# Nanobody substitutions against a Nocardiopsis DUF1850 domain-containing protein

Target sequence: MATVPALRVIDDGTVIGHLPLAEGETLTVAYVHSIDGLPIEEDLTVRDGRLVAESTRSVQYGAGMGQIPGEGEARADGEWWVVDAMDRDVGAEMVLRPGSAAVDHRLRTSDAEVRLSPCLTAHRVVVAPVRVSTLQSLLGRAPRPEC

Starting nanobody, numbered sequentially like the target: QVQLVESGGGLVQAGGSLRLSCAVSGRTFSLHITGWFRQAPGKEREFVATIRRLNGRTLYADSVKGRFTISRDTAKNMVFLQMNSLKIEDTALYYCAVSQLFSLPDLEGPADYDYWGQGTQVTVSS

Here is the predicted structure of the unmutated complex.
């Protein structure tokens, strides 16, 4: 039976949906940092069933980040400070605790964006790469948090 | 399976400096954030500083900004807190802690840290 890669999204132990993510495609975790109020975006890929952090970018964080041993390559890109080529193993899952609506935690793929914060503030949200059947992929639903 | 060991505490005069170290061992790939906290007698544990492992992004409590610097040596799984211009009110037991949370907007709360060291005492005298 053919299978396709996806991200399983779990809210406090309950599966709430799947995001399709082909090999080599990027998952972005996006939010506004609560302490300094600045946007952060972090890109991950899936390799061999594990999440790998590839880049991180933030507004107005600059000097002092350029000498991170083994973490990637830093550059300015407009108002963004970007570190990419990080190749950092995150593991078989990642755990998020979404912040308030002002923080606005989101999961983004090329096809979809899921807002976590409006309904899942302070929940334990787990994102795990899985393989699902092609039929399950066609019939399944993307995560749609509701409150 | 994760152990944290703080070191570098001691007695120092006001205006002096100390450097604290936190050695992290065990399964470290899922530990994304290290924080320093402190607790004076009769007070609640308070946030001091954090550093994000992946990109070195740091945050500081207002009471220590400009005086304390958190840094890391990723190859050795160590995090440091350089404390300069110490004041009597900096006297406390200092803890390092690590979090499994990949992405977290508010790291000042001790509830979001999964593993803690035993602490190292810092005493600042006049």
């Amino acid at each position: 039976m053919a299978t396709v890669p996806a991200l399983r999204v779990i809210d406090d132990g309950t599966v709430i949906g799947h995001l399709p993510l082909a090999e080599g495609e990027t998952l972005t975790v996006a939010y506004v940092h609560s302490i300094d109020g600045l946007p952060i975006e972090e890109d991950l890929t899936v390799r061999d069933g594990r999440l790998v952090a590839e880049s991180t970018r933030s507004v107005q964080y600059g000097a002092g980040m350029g000498q991170i041993p083994g973490e990637g390559e830093a550059r300015a890109d407009g108002e963004w400070w970007v570190v990419d080529a990080m190749d950092r193993d995150v593991g078989a899952e990642m755990v998020l605790r979404p912040g308030s609506a002002a923080v606005d935690h989101r999961l983004r793929t090329s096809d979809a964006e899921v807002r976590l914060s409006p309904c899942l503030t302070a929940h334990r949200v787990v994102v795990a790469p899985v393989r699902v059947s092609t039929l399950q992929s066609l019939l399944g639903r993307a995560p749609r948090p509701e409150c | 399976q994760v152990q944290l060991v703080e070191s570098g505490g001691g007695l120092v005069q006001a205006g002096g400096s100390l450097r604290l170290s936190c050695a992290v061992s065990g399964r470290t790939f899922s530990l994304h954030i290290t924080g320093w906290f402190r607790q004076a007698p009769g007070k609640e544990r308070e946030f001091v500083a954090t550093i994000r492992r992946l990109n070195g992004r740091t945050l500081y409590a207002d009471s220590v900004k400009g005086r304390f610097t958190i840094s890391r040596d990723t190859a050795k799984n160590m995090v440091f807190l350089q404390m300069n211009s110490l004041k009597i009110e900096d006297t406390a037991l200092y803890y390092c802690a690590v979090s499994q949370l990949f992405s977290l907007p508010d790291l000042e709360g001790p509830a979001d840290y999964d593993y803690w060291g035993q602490g190292t005492q810092v005493t600042v005298s006049s």

All structures and binding effects described here come from computation, not experiment.

## Round 1: Pro105 to Tyr, Asp106 to Tyr

In CDR3, Pro105 packs against target Gly99 and Val103 and hydrogen-bonds through its backbone to Ser34; Asp106 has no stable contact. The pair is predicted to impair binding greatly, and the starting design remains the reference. No reliable pose emerges, but two aromatic rings may overcrowd this loop.

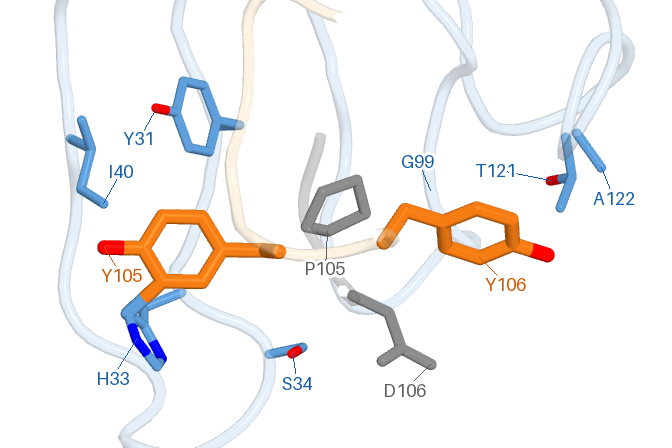
Pro105 to Tyr and Asp106 to Tyr near target Ser34 and Gly99, with old side chains gray, new ones orange and target residues blue. Dashes in these pictures mark polar contacts in a single prediction; a bond that most other predictions lack is treated as absent in the text.

## Round 2: Ser103 to Tyr, Pro105 to Val

Ser103, also in CDR3, hydrogen-bonds to target His105, while Pro105 lies against Val103. This variant is a poorer predicted binder and is dropped. Its placement is uncertain; tyrosine may be too large, or the loop may need proline's rigidity.

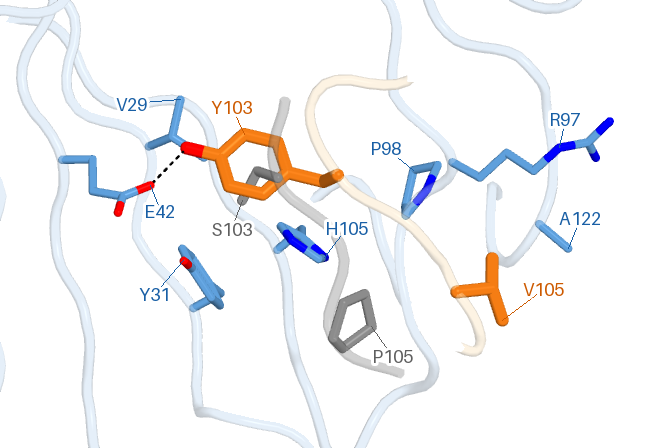
Ser103 to Tyr and Pro105 to Val near target Tyr31 and His105.

## Round 3: Leu101 to Trp, Pro105 to Ser

CDR3 Leu101 rests on target Val95 and Arg97, and Pro105 on Gly99 and Val103. Predicted binding suffers badly, so the reference stands. With no dependable pose, tryptophan's bulk and the loss of proline are both possible causes.

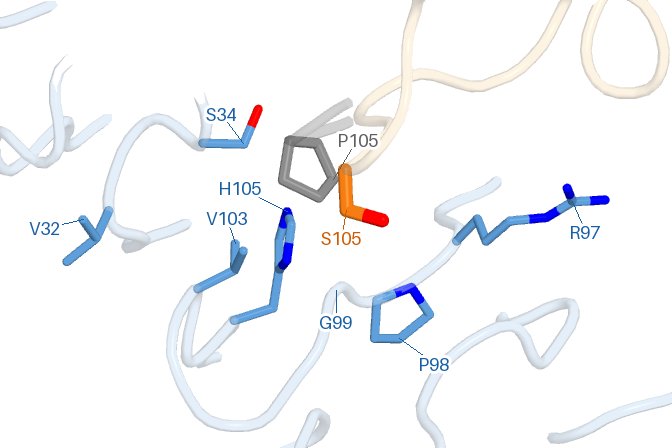
Pro105 to Ser near target Ser34, Gly99 and Val103.

## Round 4: Pro105 to Phe, Asp112 to His

Besides Pro105 and its bond to target Ser34, this round replaces CDR3 Asp112, which forms a salt bridge with target Arg97. The substitutions are predicted to impair binding and are discarded. The pose is unresolved, although histidine cannot supply the negative charge that suits arginine.

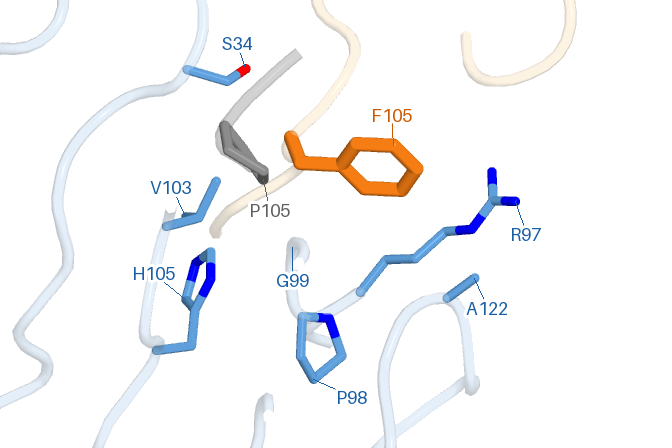
Pro105 to Phe near target Ser34, Val103 and His105.

## Round 5: Phe29 to Leu, Arg57 to Leu, Ser103 to Pro

CDR1 Phe29 packs on target Gly91, CDR2 Arg57 pairs with Asp36 and touches Ile40, and Ser103 bonds to His105. The result, a much poorer predicted binder, is set aside. No trustworthy pose is available, but the changes remove an aromatic ring, a charge and a backbone NH, any of which could matter.

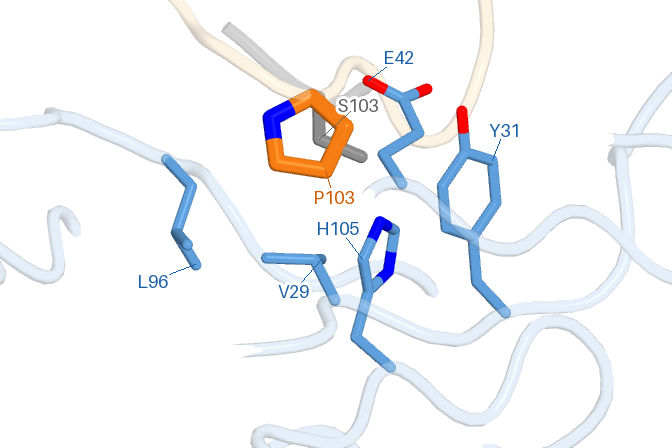
Ser103 to Pro near target Tyr31 and His105.

## Round 6: Leu59 to Phe, Ser103 to Ala

CDR2 Leu59 contacts target His33 and Ile35, and Ser103 hydrogen-bonds to His105. Together the substitutions are predicted to improve binding greatly, and the variant becomes the reference. Phe59 packs on target Ile35, while Ala103 meets Leu96 and forms a backbone-to-backbone hydrogen bond with Arg97. Binder Phe29 and Thr74 also gain contacts with target Asp89 and Glu71, respectively. A small nonpolar side chain may seat CDR3 more closely, though the two effects are not separated.

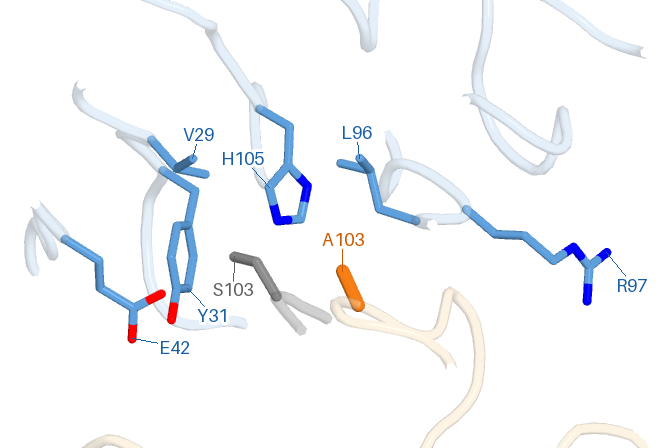
Ser103 to Ala near target Leu96, Arg97 and His105.

## Round 7: Asn55 to Asp, Gln100 to Glu, Ala111 to Glu

CDR2 Asn55 hydrogen-bonds to target Glu42 and packs on Thr56. In CDR3, Gln100 grazes target Val95 and Ala111 has no stable partner. This better predicted binder takes over as the reference.

Asp55 retains only the Thr56 contact, and neither glutamate gains one, but the pose shifts. Binder Arg53 now bonds to the target Asp89 backbone, Phe102 reaches Glu42, and Ala103 packs on Tyr31. Binder Arg57 loses its bridge to Asp36, Phe59 leaves Ile35, and Thr74 leaves Glu71. The benefit may come from this repositioning and cannot be assigned to one substitution.

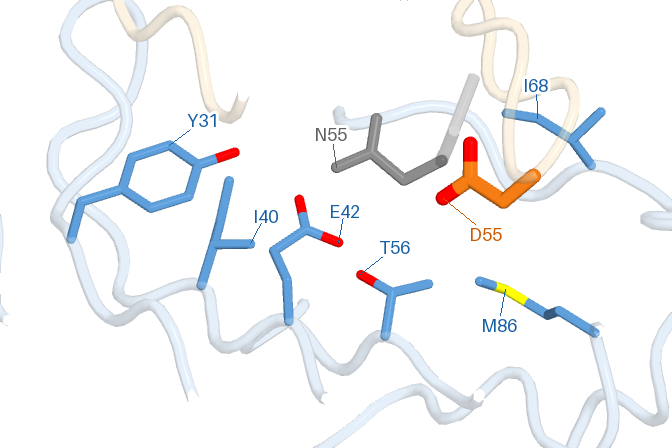
Asn55 to Asp near target Glu42 and Thr56.

## Round 8: Arg52 to Lys, Glu108 to Pro

CDR2 Arg52 bridges to target Glu42 and hydrogen-bonds to Tyr31; CDR3 Glu108 packs on Ile35. A large predicted loss of binding leaves the reference unchanged. Lys52 keeps the salt bridge but not the hydrogen bond, Pro108 has no lasting contact, and binder Asp55 sits near the like charge of target Glu42. Arginine's branched tip may be needed to hold both partners.

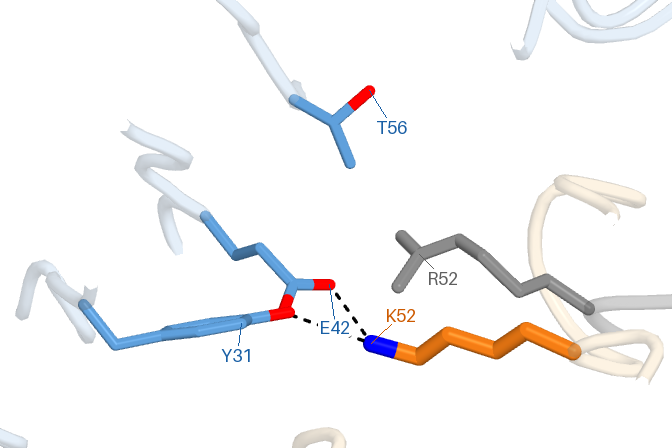
Arg52 to Lys near target Tyr31 and Glu42.

## Round 9: Phe59 to Leu, Glu108 to Arg

Phe59 now rests on target His33, and Glu108 on Ile35. Predicted binding is essentially unchanged, and the reference is kept. Both new residues pack on target Ile35, suggesting that position 108 contributes through its carbon chain more than its charge. The tolerated return to leucine also hints that Ala103 mattered more in round 6.

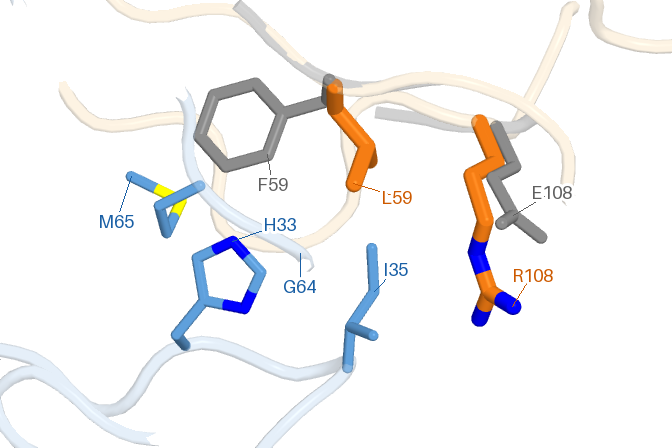
Phe59 to Leu and Glu108 to Arg near target His33 and Ile35.

## Round 10: Thr58 to Val, Glu100 to Ile, Phe102 to His

CDR2 Thr58 brushes target Gly66 and Ile68, and Glu100 brushes Val95. CDR3 Phe102 packs among target Val29, Glu42, Leu44, Val90 and Met94, with a backbone bond to Val95. The combination is predicted to impair binding severely and is rejected. No credible pose results, but polar histidine probably suits this largely hydrophobic site poorly.

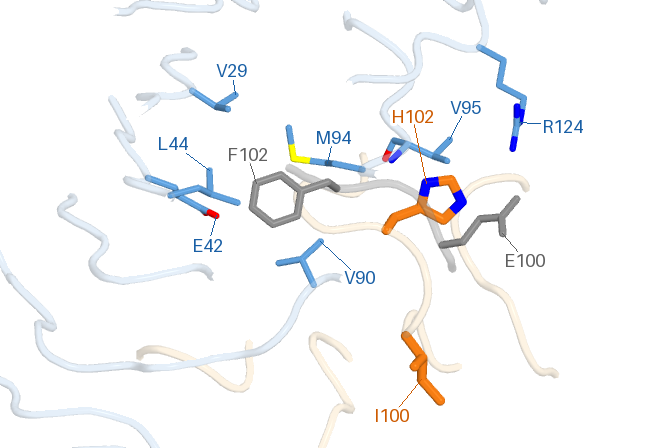
Phe102 to His and Glu100 to Ile near target Leu44, Met94 and Val95.

## Round 11: Gly56 to Asn, Arg57 to Tyr, Leu107 to Met

CDR2 Gly56 skims target Ile68, Arg57 bonds to Ser58 and packs on Met65, and CDR3 Leu107 skims His33. The variant is a far poorer predicted binder and goes no further. Asn56 gains a hydrogen bond to target Glu71, Tyr57 keeps only Met65, and Met107 has no steady contact. Binder Arg53 also releases target Asp89, so lost CDR2 bonds may outweigh the new one.

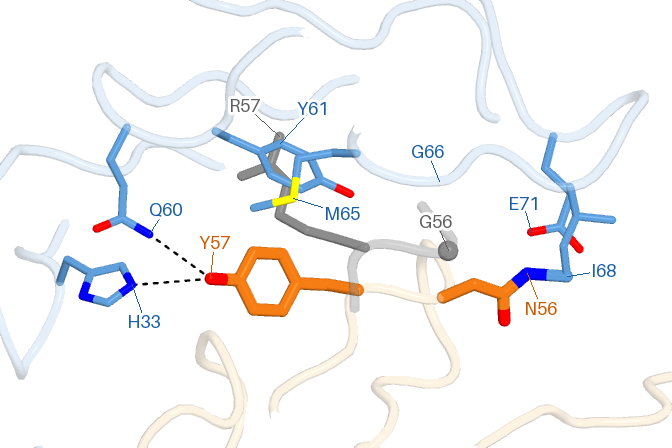
Arg57 to Tyr and Gly56 to Asn near target Met65, Ile68 and Glu71.

## Round 12: Asp55 to Tyr, Thr58 to Leu

Asp55 packs on target Thr56, while Thr58 lies lightly against Gly66 and Ile68. These substitutions are predicted to impair binding sharply and are not kept. Tyr55 adds target Met86 and Leu58 grazes Gly64, but binder Arg52, Arg53 and Leu54 lose Tyr31, Asp89 and Ala53, respectively. The added bulk probably displaces CDR2.

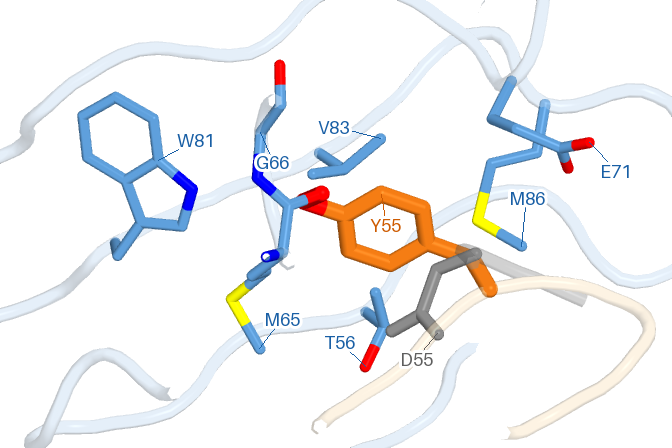
Asp55 to Tyr near target Thr56 and Met86.

## Round 13: Leu54 to Thr, Gly56 to Trp, Asp106 to Arg

CDR2 Leu54 packs on target Ala53, Met86 and Arg88; Gly56 and Asp106 only brush Ile68 and Ser34, respectively. The reference stays, as this is a much poorer predicted binder. Trp56 packs on target Ile68 and Glu71, Arg106 remains peripheral, and Thr54 scarcely reaches Met86 and Arg88. Lost leucine packing or lost glycine flexibility could be responsible.

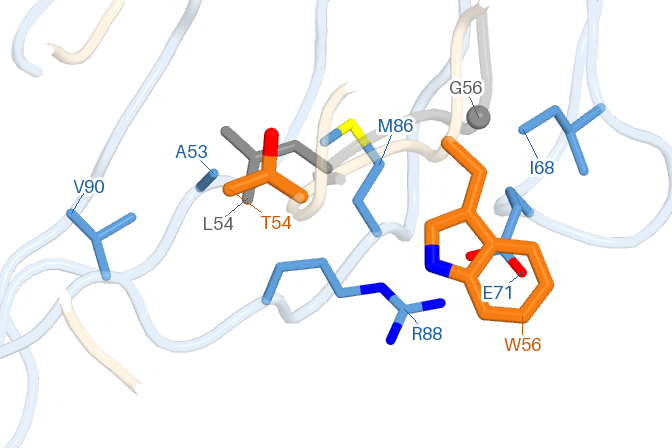
Leu54 to Thr and Gly56 to Trp near target Ile68, Met86 and Arg88.

## Round 14: Phe29 to Ile, Asp55 to Pro, Pro105 to Gly

Phe29 contacts target Gly91, and Asp55 contacts Thr56. Pro105 packs on target Tyr31, Val103 and His105 and bonds through its backbone to Ser34. Predicted binding falls steeply, and the variant is abandoned. In a shifted pose, Ile29 disengages, Pro55 adds target Val83, and Gly105 makes only glancing contacts. Binder Arg53 replaces Arg52 in the bridge to target Glu42. Proline at 105 likely provides both packing and loop shape.

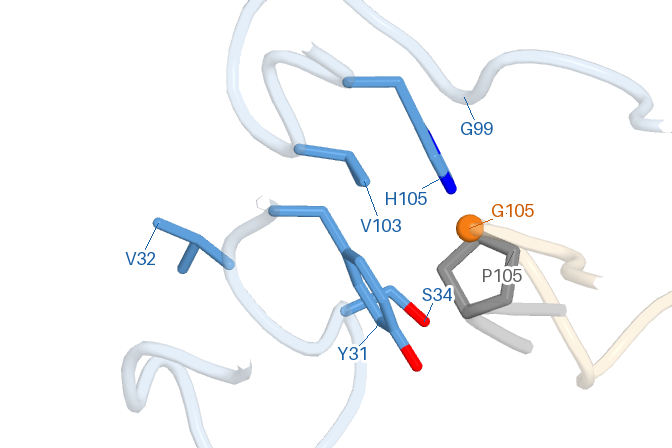
Pro105 to Gly near target Tyr31, Ser34 and Val103.

## Round 15: Leu101 to Tyr, Phe102 to Ile

Leu101 lies along target Val95, Leu96 and Arg97, and Phe102 fills the neighboring hydrophobic site. The pair is predicted to impair binding greatly and is not adopted. Tyr101 adds target Arg124, whereas Ile102 gains Leu96 but loses Val29, Glu42 and Leu44. Binder Pro105 also loses its backbone-to-backbone bond with target Ser34. Isoleucine may be too short to fill the site.

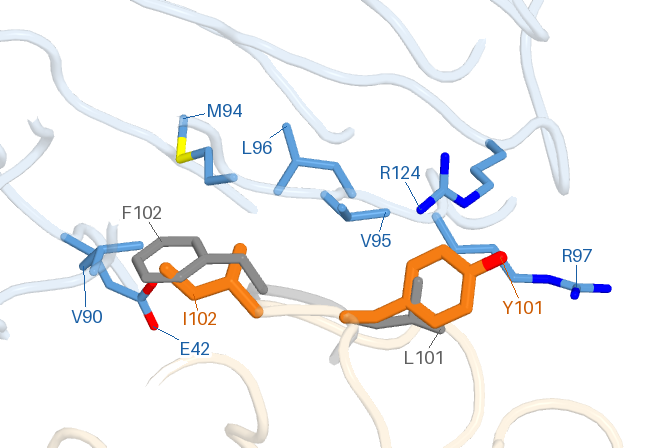
Phe102 to Ile and Leu101 to Tyr near target Val90, Met94 and Arg124.

## Round 16: His32 to Tyr, Asp55 to His, Leu101 to Tyr

CDR1 His32 grazes target Val90, Asp55 meets Thr56, and Leu101 covers Val95 through Arg97. A far poorer predicted binder results, and the reference holds. The new residues keep those contacts, which therefore do not explain the loss. Larger rings may act indirectly, since binder Phe29, Arg52 and Arg53 lose target Gly91, Tyr31 and Asp89, respectively.

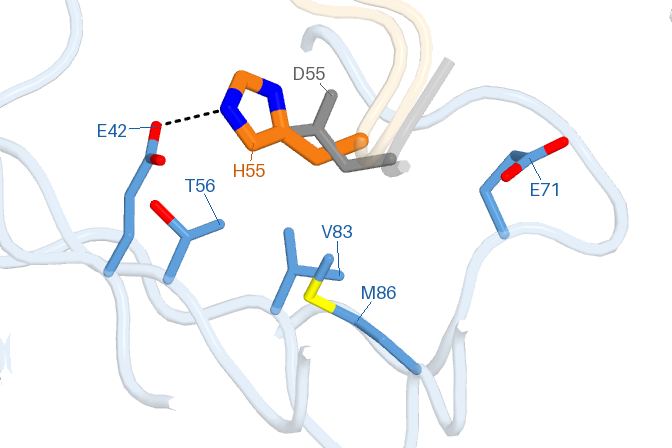
Asp55 to His near target Glu42 and Thr56.

## Round 17: Ser30 to Ala, Arg52 to His, Leu104 to Gln

CDR1 Ser30 brushes target Val90, Arg52 holds Tyr31 and Glu42, and CDR3 Leu104 brushes Tyr31. The substitutions are predicted to impair binding and are left behind. Ala30 remains marginal and Gln104 bonds to the target Arg97 backbone, but His52 loses both partners. Binder Asp106 also replaces Pro105 in bonding to target Ser34. Histidine probably lacks the reach and charge that serve position 52.

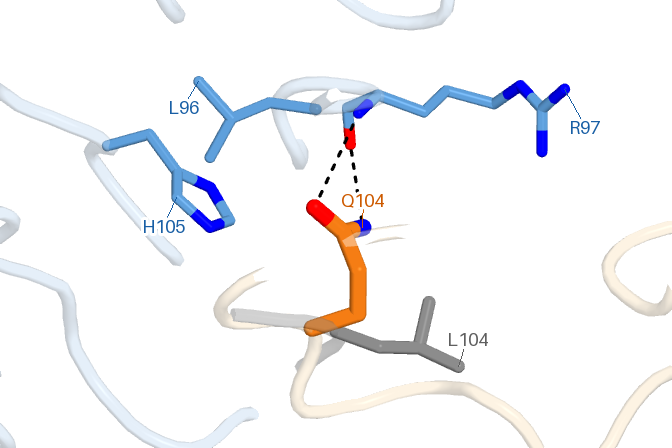
Leu104 to Gln near target Leu96, Arg97 and His105.

## Round 18: Leu54 to Phe, Glu100 to Met, Phe102 to Asn

Leu54 packs on target Ala53, Met86 and Arg88, Glu100 skims Val95, and Phe102 sits among Val29, Leu44, Val90 and Met94. This much poorer predicted binder does not replace the reference. Its pose is undetermined, but small, polar asparagine would plausibly leave the hydrophobic site underfilled.

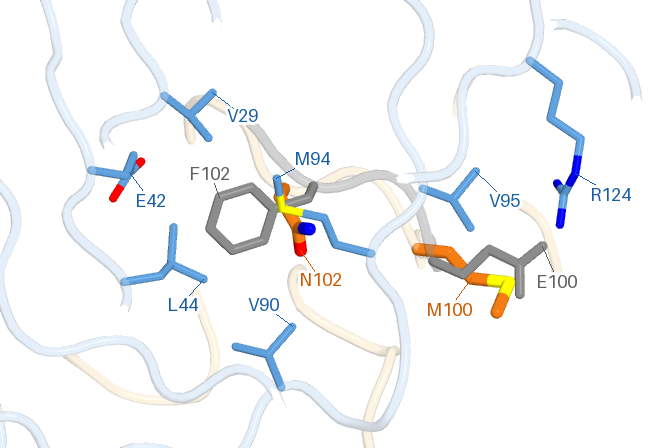
Phe102 to Asn and Glu100 to Met near target Leu44, Met94 and Val95, with the variant laid onto the earlier design's pose.

## The resulting design

The best design is that of round 7, carrying Asp55, Phe59, Glu100, Ala103 and Glu111. It is a far better predicted binder than the start, with an interface modelled at moderate confidence.

Final sequence: QVQLVESGGGLVQAGGSLRLSCAVSGRTFSLHITGWFRQAPGKEREFVATIRRLDGRTFYADSVKGRFTISRDTAKNMVFLQMNSLKIEDTALYYCAVSELFALPDLEGPEDYDYWGQGTQVTVSS

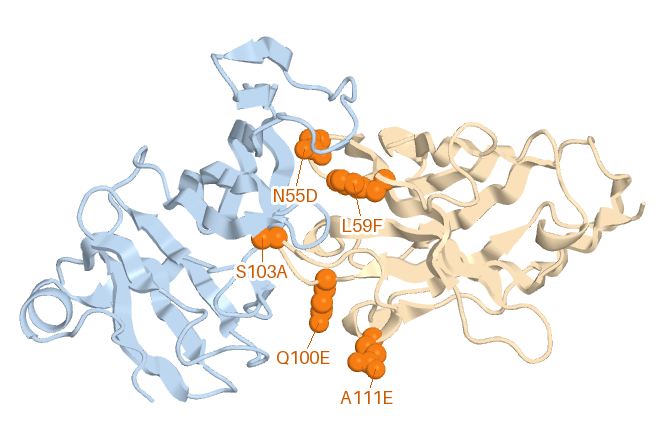
The final complex, with the target pale blue, the binder pale orange and side chains that differ from the start as orange spheres.

## What the predictions favor

CDR3 and CDR2 carry the modelled interface. In CDR3, the predictions favor phenylalanine at 102 for the target's Val29, Leu44, Val90 and Met94 site, flanked by leucine at 101 and small, nonpolar alanine at 103. Proline at 105 accompanies backbone bonding to target Ser34, and aspartate at 112 complements Arg97. In CDR2, they favor arginine at 52 for target Tyr31 and Glu42, arginines at 53 and 57 for hydrogen bonding, and leucine at 54 against Met86. CDR1 Phe29 adds packing on target Gly91, while binder positions 59 and 108 appear more tolerant.

The predictions disfavor replacing binder Arg52, Phe102 or Pro105, placing rings at 55 or 101, and adding a side chain at 56. Because every round combines substitutions, these single-position preferences remain inferences.